Mutating a minibinder against a Mycena BTB domain-containing protein

The target was a BTB domain-containing protein from Mycena.

Target sequence: MADPPPSAKRKRTETAPESTDATPVRSKIWMPYGDIVLQVEATQFRVNRDVLAKQSKVFSDMFSVPQPPNEPTVEGCPIVLVSDTAKDWELLLKMLYDPFHYETGMSLDILSALLRLGKKYDISMAKDNALWRIHVEFPTELDDWSGVTAS

Starting minibinder: SFSELKKELLEALKEFKENLKKNISKLRKAVKKIKKKRAELAKLNLTEEEKAEVRAILKEARESLESI

Modelled complex:
């Protein structure tokens, strides 16, 4: 029994680009040599296929399927529509493109995003780093804090 | 006292679980309460039974977060 595919889907409205009454907003995560555009809610991210496919079997499988011809593009990049929140994707992409970005800490927002998307897209790097951080920051033994209180 | 701190930790755990997938601001507040009570409990001379009770509560909080 296969997992249902994630809500990543190609955008298909090629013939009426100017009839769209909602113009997507570009994220600051806009790789000049990226080869796809992820659209999440009204936000677009230009990123590299190989970065996603190396980290995610879900995206690796998705990218192995031939794309239909005549799909709309942004800067020559095909558009991949996902149903998650833009905030979660921004937080995940910051980690994928800068592994040291969260070196000094992960807020609950970051931990939640990495767990949700890591599980959904089978991204071991995101899931395992969040789980490891949770174990470090939420120890269950009291004497783990002796001499190093968070105060 | 241990009894008082344990009661407060359990209340914080309940608040944490209620907000786990709902309200990040309230969830963040509940996490701060859990960490504060954990630190206060760590300063007491707890019996091994009391330590085991606290460990179980903290383990439940951690597992709940991991299940997001």
């Amino acid at each position: 029994m296969a997992d249902p595919p994630p809500s990543a889907k190609r955008k298909r409205t090629e013939t009426a680009p100017e009839s769209t009454d909602a113009t997507p907003v570009r994220s600051k995560i806009w790789m000049p040599y990226g080869d796809i555009v992820l659209q999440v809610e009204a936000t677009q991210f230009r990123v590299n296929r190989d970065v996603l496919a190396k980290q995610s079997k879900v995206f690796s499988d998705m990218f192995s399927v031939p794309q239909p011809p005549n799909e709309p593009t942004v800067e020559g990049c095909p558009i991949v529509l996902v149903s998650d929140t833009a905030k979660d994707w921004e937080l995940l992409l910051k980690m994928l493109y800068d592994p040291f970005h969260y070196e000094t800490g992960m807020s609950l927002d970051i931990l939640s995003a990495l767990l949700r998307l890591g599980k959904k897209y089978d991204i071991s790097m995101a899931k395992d780093n969040a789980l490891w951080r949770i174990h470090v920051e939420f120890p269950t033994e009291l004497d783990d804090w002796s001499g190093v209180t968070a105060s | 006292s241990f009894s008082e701190l344990k009661k407060e930790l359990l209340e914080a755990l309940k608040e944490f679980k209620e907000n786990l997938k709902k309200n990040i601001s309230k969830l963040r507040k509940a996490v701060k309460k859990i960490k504060k009570k954990r630190a206060e409990l760590a300063k007491l001379n707890l019996t091994e039974e009391e330590k085991a009770e606290v460990r179980a509560i903290l383990k439940e909080a951690r597992e709940s977060l991991e299940s997001i």

Every structure and binding outcome described here was predicted by computation, and none was measured.

The first design combined L58S+L65Y, in the binder's third helix. Leu58 had rested against the target's Thr140, and Leu65 against its Leu108, Ile134 and Phe138. The pair was predicted to destabilize the complex strongly, so the starting sequence remained the template, the best design so far and the base for further mutations. No reliable binding arrangement emerged. Serine may have removed useful nonpolar surface, or tyrosine may have crowded a hydrophobic patch, but the two effects could not be separated.

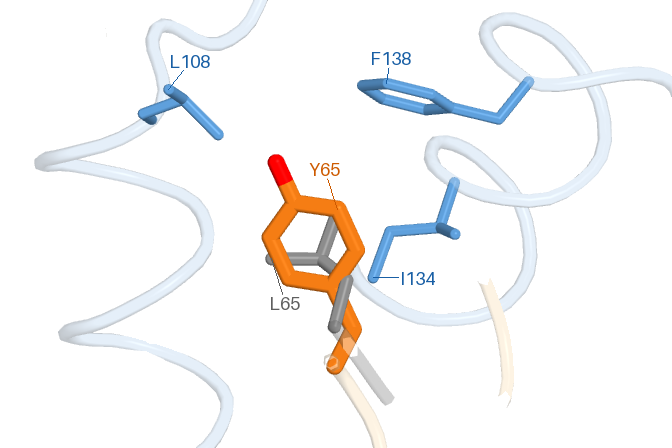
L65Y overlaid on the template's pose near target Leu108, Ile134 and Phe138, with the old side chain gray, the new one orange and target residues blue. The close-ups each come from a single predicted structure, whose polar contacts are dashed; the discussion ignores those that don't recur across predictions.

Next came L13D+I24M. Leu13, in the binder's first helix, had no consistent contact with the target, while Ile24, in the second, touched target Leu108. The predicted effect was positive, and both mutations entered the template. Asp13 made no lasting contact either, but Met24 reached target Asp109 as well as Leu108. The longer, more flexible methionine perhaps followed this helical surface better, although an indirect contribution from Asp13 remained possible.

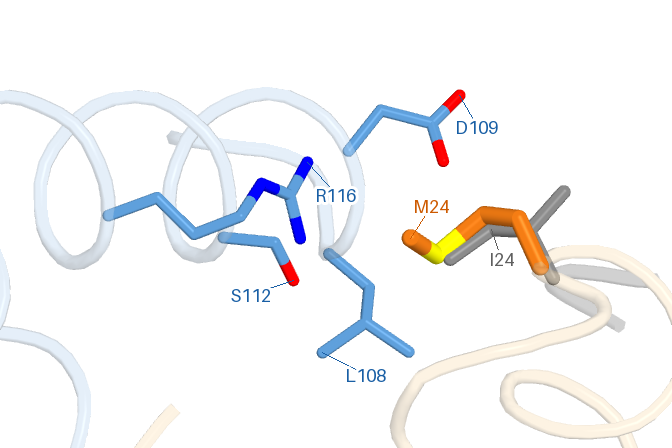
I24M with target Leu108, Asp109, Ser112 and Arg116.

R62K exchanged one positive side chain for another in the third helix. The binder's Arg62 had lain against target Ile134, His135 and Phe138 and hydrogen-bonded to the Phe138 backbone. This mutation was predicted to destabilize the complex greatly and was dropped. The lysine variant could not be placed on the target with confidence. Charge alone was apparently insufficient, perhaps because lysine lacks the flat guanidinium group that lets arginine pack and donate hydrogen bonds in several directions.

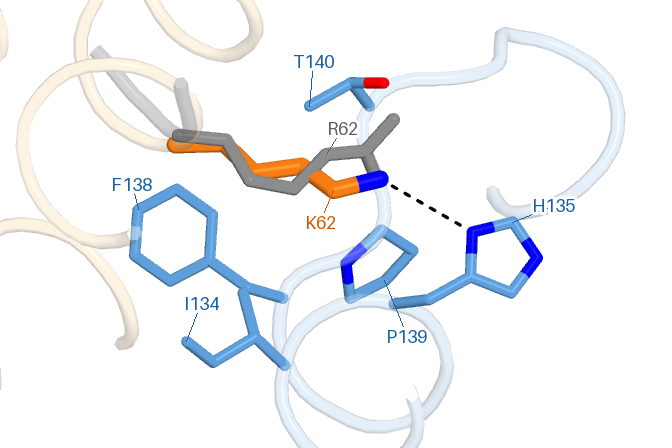
R62K with target Ile134, His135, Phe138, Pro139 and Thr140.

L46Q+K59E changed a binder loop leucine that grazed target Leu142 and a third-helix lysine that leaned on target Thr140. The predicted effect was strongly negative, and the template stayed as it was. There was no dependable model of the new contacts. A glutamate at binder position 59 might have been repelled by the target's acidic loop, which includes Glu141 and Asp144, though losing the leucine could also have mattered.

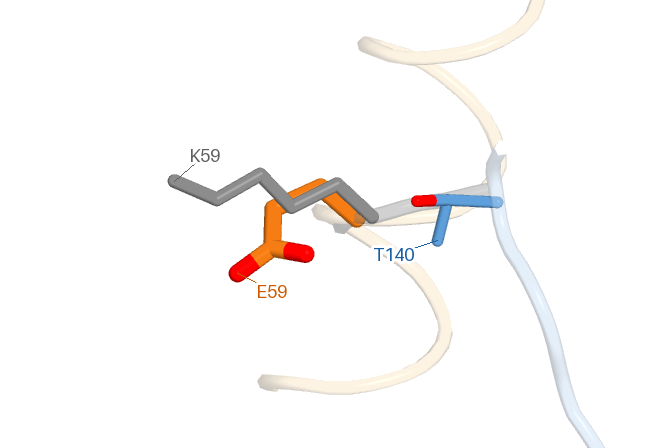
K59E overlaid on the template's pose beside target Thr140.

The next design carried R28K+L44M+I68L. In the binder, Arg28 had touched target Leu108 and formed a salt bridge with Asp109, Leu44 sat in a loop without a regular target partner, and the terminal Ile68 met target Ser112 and Leu115. Together the mutations were predicted to stabilize the complex, and all three were kept.

Lys28 preserved the packing and the salt bridge, suggesting that either positive residue could serve there. Met44 found no regular partner, and Leu68 retained only target Ser112. Elsewhere, binder Arg62 gained contact with target Thr140, and binder Met24 lost target Asp109. These small shifts did not clearly explain the gain.

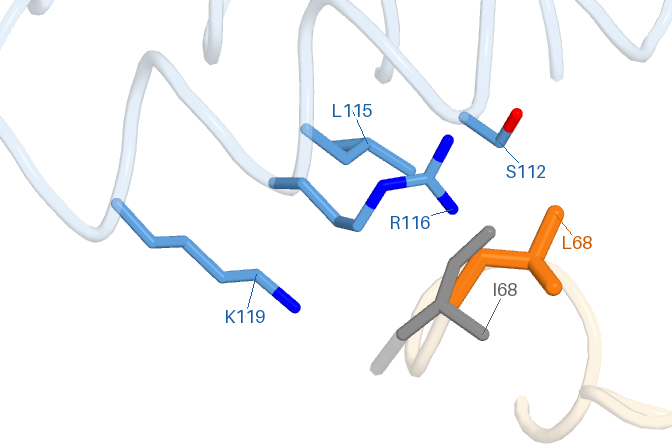
I68L with target Ser112, Leu115, Arg116 and Lys119.

K35E+R38N+E66I altered three charged binder residues. Lys35 had formed a salt bridge with target Glu137. Arg38 had rested on target Pro139 and hydrogen-bonded to the backbone of Pro139 and Glu141, while Glu66 had lain against target Leu131 and Ile134 and hydrogen-bonded to His135. The design was predicted to destabilize the complex severely and was set aside. It yielded no trustworthy bound structure. Each change offered a plausible cause: glutamate would face a like charge, asparagine might fall short of the target backbone, and an isoleucine side chain cannot hydrogen-bond.

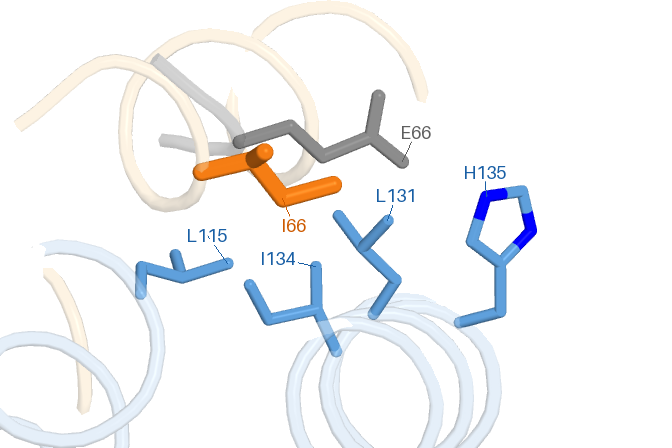
E66I overlaid on the template's pose near target Leu115, Leu131, Ile134 and His135.

In R38N+R62N, two binder arginines became asparagines. Arg38 had bonded to the target backbone at Pro139 and Glu141. In this template, Arg62 touched target Ile134, His135, Phe138 and Thr140, with hydrogen bonds to His135 and the Phe138 backbone. A large negative effect was predicted, and neither mutation was retained. The binder's position became uncertain. Asparagine can donate hydrogen bonds, but it was probably too short to reach the same partners.

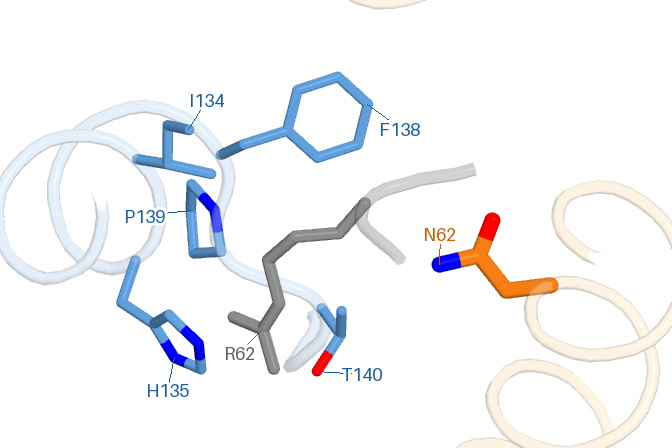
R62N overlaid on the template's pose near target Ile134, His135, Phe138, Pro139 and Thr140.

R62N+L65I+E66K changed one face of the binder's third helix. Arg62 and Glu66 had each hydrogen-bonded to target His135, and Leu65 had nestled against target Ile134 and Phe138. The combination was predicted to destabilize the complex sharply, leaving the template unchanged. No convincing interface was modelled. Shortening one histidine partner and reversing the charge of the other may have undone this polar cluster, and the branching of isoleucine could have disturbed the neighboring packing.

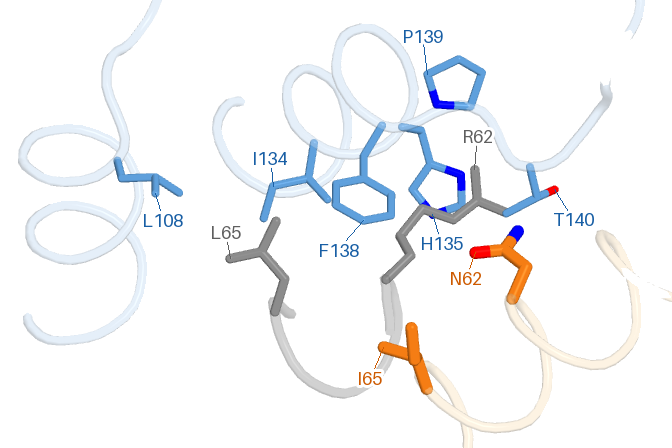
R62N and L65I overlaid on the template's pose near target Leu108, Ile134, His135 and Phe138.

K43R+E66Q followed. Binder Lys43 had no persistent target contact, whereas Glu66 lay along target Leu131 and Ile134 and bonded to His135. The predicted effect was strongly negative, and the design was discarded. Its contacts could not be assigned reliably. Glutamine is close to glutamate in size and can still hydrogen-bond, so the result hinted that the negative charge mattered at binder position 66, though K43R was never tested separately.

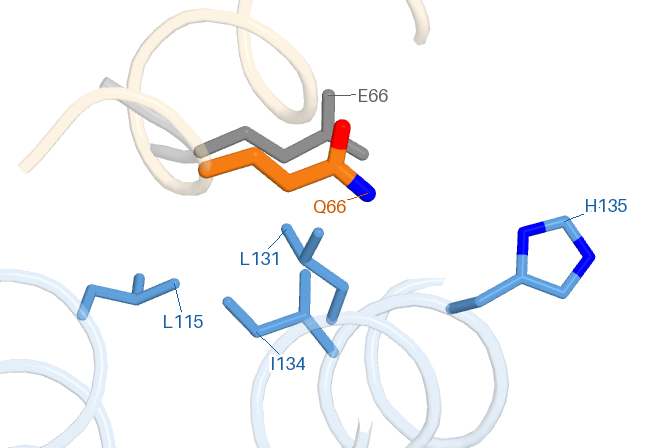
E66Q with target Leu115, Leu131, Ile134 and His135.

R62Y put an aromatic ring in place of the binder arginine that bonded to target His135 and the Phe138 backbone. On its own, this was predicted to destabilize the complex greatly, so arginine stayed. The variant had no well-defined place on the target. Tyrosine offers a flat surface and a hydroxyl, but its rigid ring probably could not follow the path of arginine's flexible chain.

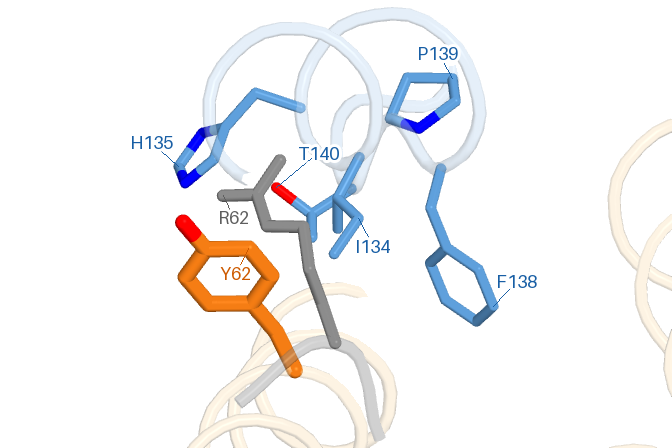
R62Y overlaid on the template's pose near target Ile134, His135, Phe138, Pro139 and Thr140.

R62I placed a branched hydrocarbon at the same binder position, where arginine had also made packing contacts with target Ile134, His135, Phe138 and Thr140. The predicted effect was large and negative, and the mutation was not kept. No credible bound arrangement was found. A short nonpolar side chain presumably could not make up for the lost reach and hydrogen bonds, even with hydrophobic target residues close by.

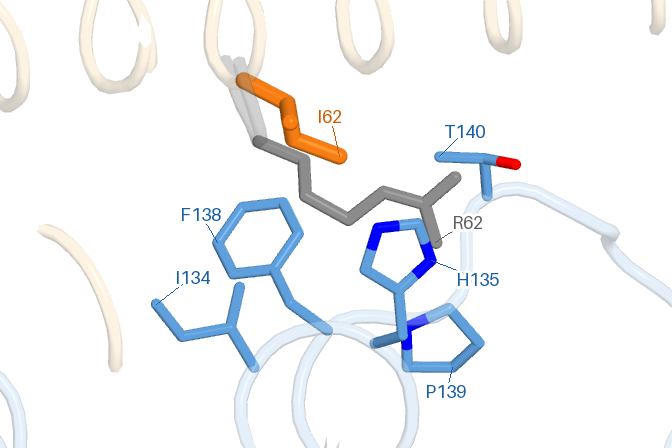
R62I overlaid on the template's pose near target Ile134, His135, Phe138, Pro139 and Thr140.

R62F+S67E replaced that arginine, with its bonds to target His135 and Phe138, along with binder Ser67, which only brushed target Lys119. This pair was predicted to destabilize the complex strongly and was left behind. The model was too uncertain to show whether Glu67 could pair with the target lysine. Phenylalanine's inability to replace arginine's hydrogen bonds seemed the likelier cause, given the earlier single mutations there.

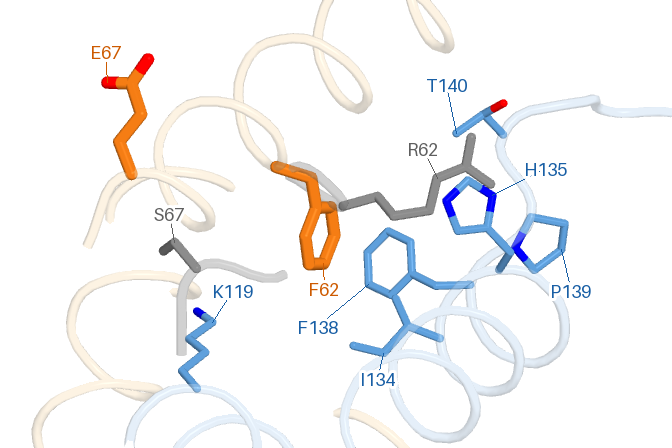
R62F and S67E overlaid on the template's pose near target Lys119, Ile134, His135 and Phe138.

K59H+A61E involved binder Lys59, by then in only glancing contact with target Thr140, and binder Ala61, which touched target Phe138. The predicted effect was negative, and the template was retained. His59 settled against Thr140, while Glu61 hardly met Phe138. Binder Lys35 and Arg38 picked up contacts with target Phe138 and Trp145, respectively, as binder Ile34 lost Phe138 and Arg62 lost Thr140. A carboxylate near the aromatic ring may have been unfavorable, or the more negative overall charge may have suited this acidic region poorly.

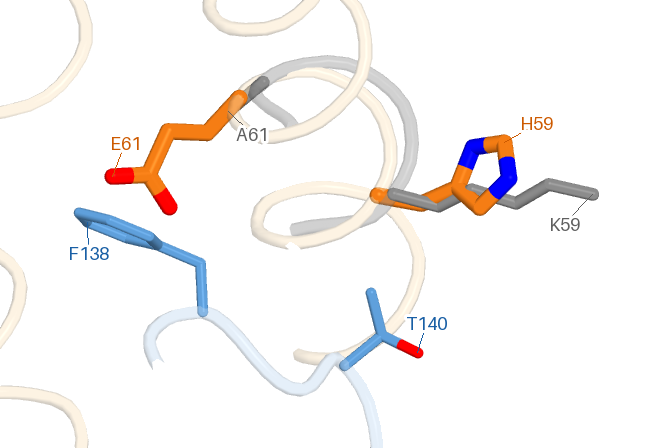
K59H and A61E with target Phe138 and Thr140.

L65V exchanged one hydrophobic binder residue for another where leucine had touched target Ile134 and Phe138. It was predicted to destabilize the complex severely, and leucine remained. The binder could no longer be positioned with any certainty. Valine is shorter and less favorable in a helix, so it may have left a gap or loosened the local structure. Unlike the earlier combinations, this design showed that the prediction was sensitive to position 65 alone.

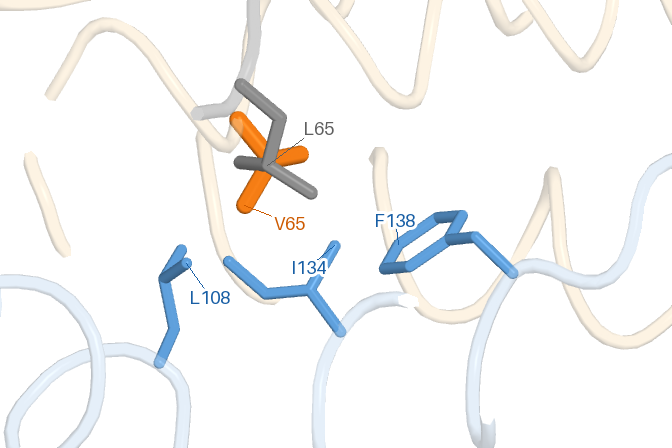
L65V with target Leu108, Ile134 and Phe138.

A61V returned to the binder alanine that lay against target Phe138. The mutation was predicted to stabilize the complex and became part of the template. Yet Val61 had no sustained contact with the target. Binder Lys35 gained contact with Phe138, binder Ile34 lost it, and binder Arg62 no longer touched target Thr140. The contacts left the gain unexplained, although valine might have acted indirectly by adjusting how the binder's helices fitted together.

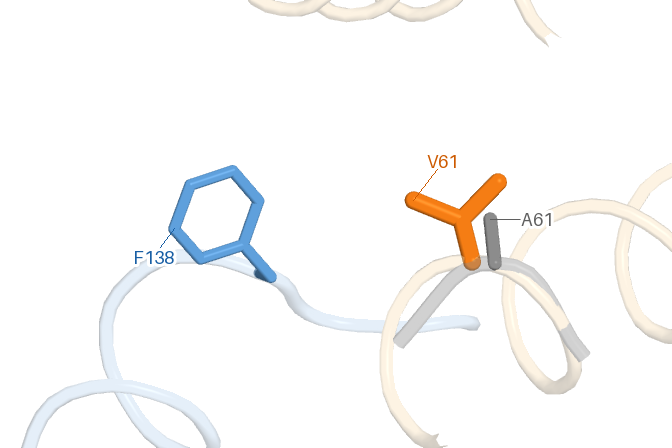
A61V with target Phe138.

V54Y introduced a larger side chain early in the binder's third helix, where valine had skimmed target Leu142. The predicted effect was strongly negative, and valine was kept. Tyr54 made fuller contact with Leu142, binder Ile34 regained target Phe138, and binder Lys35 formed a salt bridge with target Glu137. However, binder Val31 lost Phe138, and binder Arg38 lost its hydrogen bonds to the target backbone at Pro139 and Glu141. The ring may have shifted the binder against this loop, adding local packing at the expense of more valuable bonds.

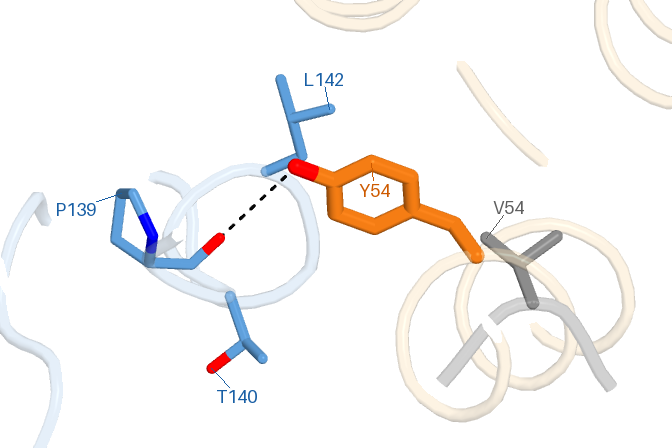
V54Y with target Pro139, Thr140 and Leu142.

L20V+K21H changed the loop between the binder's first two helices, where neither residue had regularly met the target. The pair was predicted to stabilize the complex and was carried into the template. Val20 still had no regular contact, and His21 only lightly touched target Arg116. Farther away, binder Ile34 gained target Phe138 and binder Leu58 gained target Leu142. Binder Arg55 lost target Thr140, and Arg62 stopped packing against target Ile134 and Phe138 while keeping its hydrogen bonds. The new loop may have repositioned the helices, but neither mutation could be credited individually.

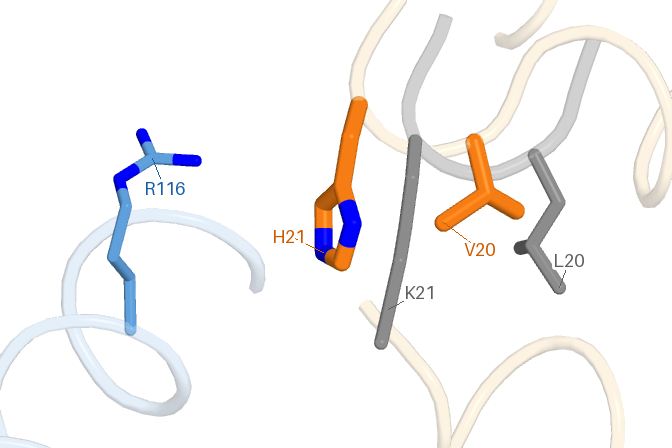
L20V and K21H with target Arg116.

The best design overall carried L13D+L20V+K21H+I24M+R28K+L44M+A61V+I68L. Relative to the starting sequence, the predicted effect was strongly positive, and the interface was modelled with confidence.

Final minibinder: SFSELKKELLEADKEFKENVHKNMSKLKKAVKKIKKKRAELAKMNLTEEEKAEVRAILKEVRESLESL

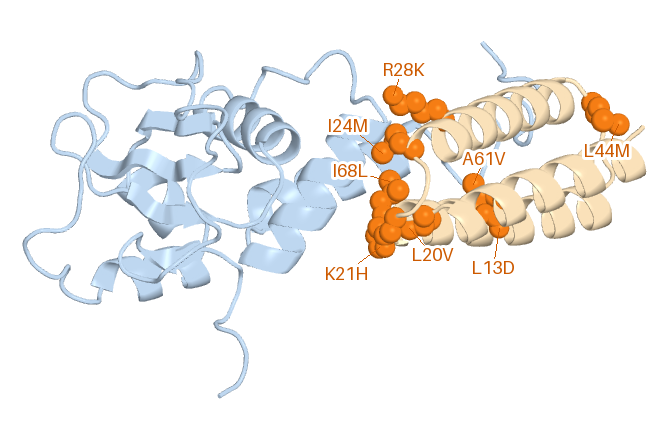
The whole final complex, with the target pale blue, the binder pale orange and side chains that differ from the start shown as orange spheres.

The predictions favored a binder that covered the target's hydrophobic surface while reaching its backbone with long polar side chains. The clearest preferences, each isolated by single mutations, were arginine at binder position 62, bonding to target His135 and the Phe138 backbone, and leucine at 65, against target Ile134 and Phe138. Less direct evidence supported arginine at binder position 38, bonding to the backbone of target Pro139 and Glu141, and glutamate at 66, facing target His135.

Around that center, the favored design covered target Leu108 with binder Phe16, Met24 and Val31, target Leu142 with binder Ala42 and Leu58, and target Trp145 with binder Leu46, Lys51 and Val54. The binder's positive Lys28, Lys35 and Arg55 paired with the target's Asp109, Glu137 and Glu141, respectively, although their separate contributions were not tested.

The predictions argued against replacing binder Arg62, even with lysine, shortening Leu65, or putting a bulky tyrosine at position 54. Designs with glutamate at binder position 35, 59 or 61 also fared poorly, always alongside other mutations. The predicted gains came from changes at the edge of the interface or outside it, with the central side chains left in place.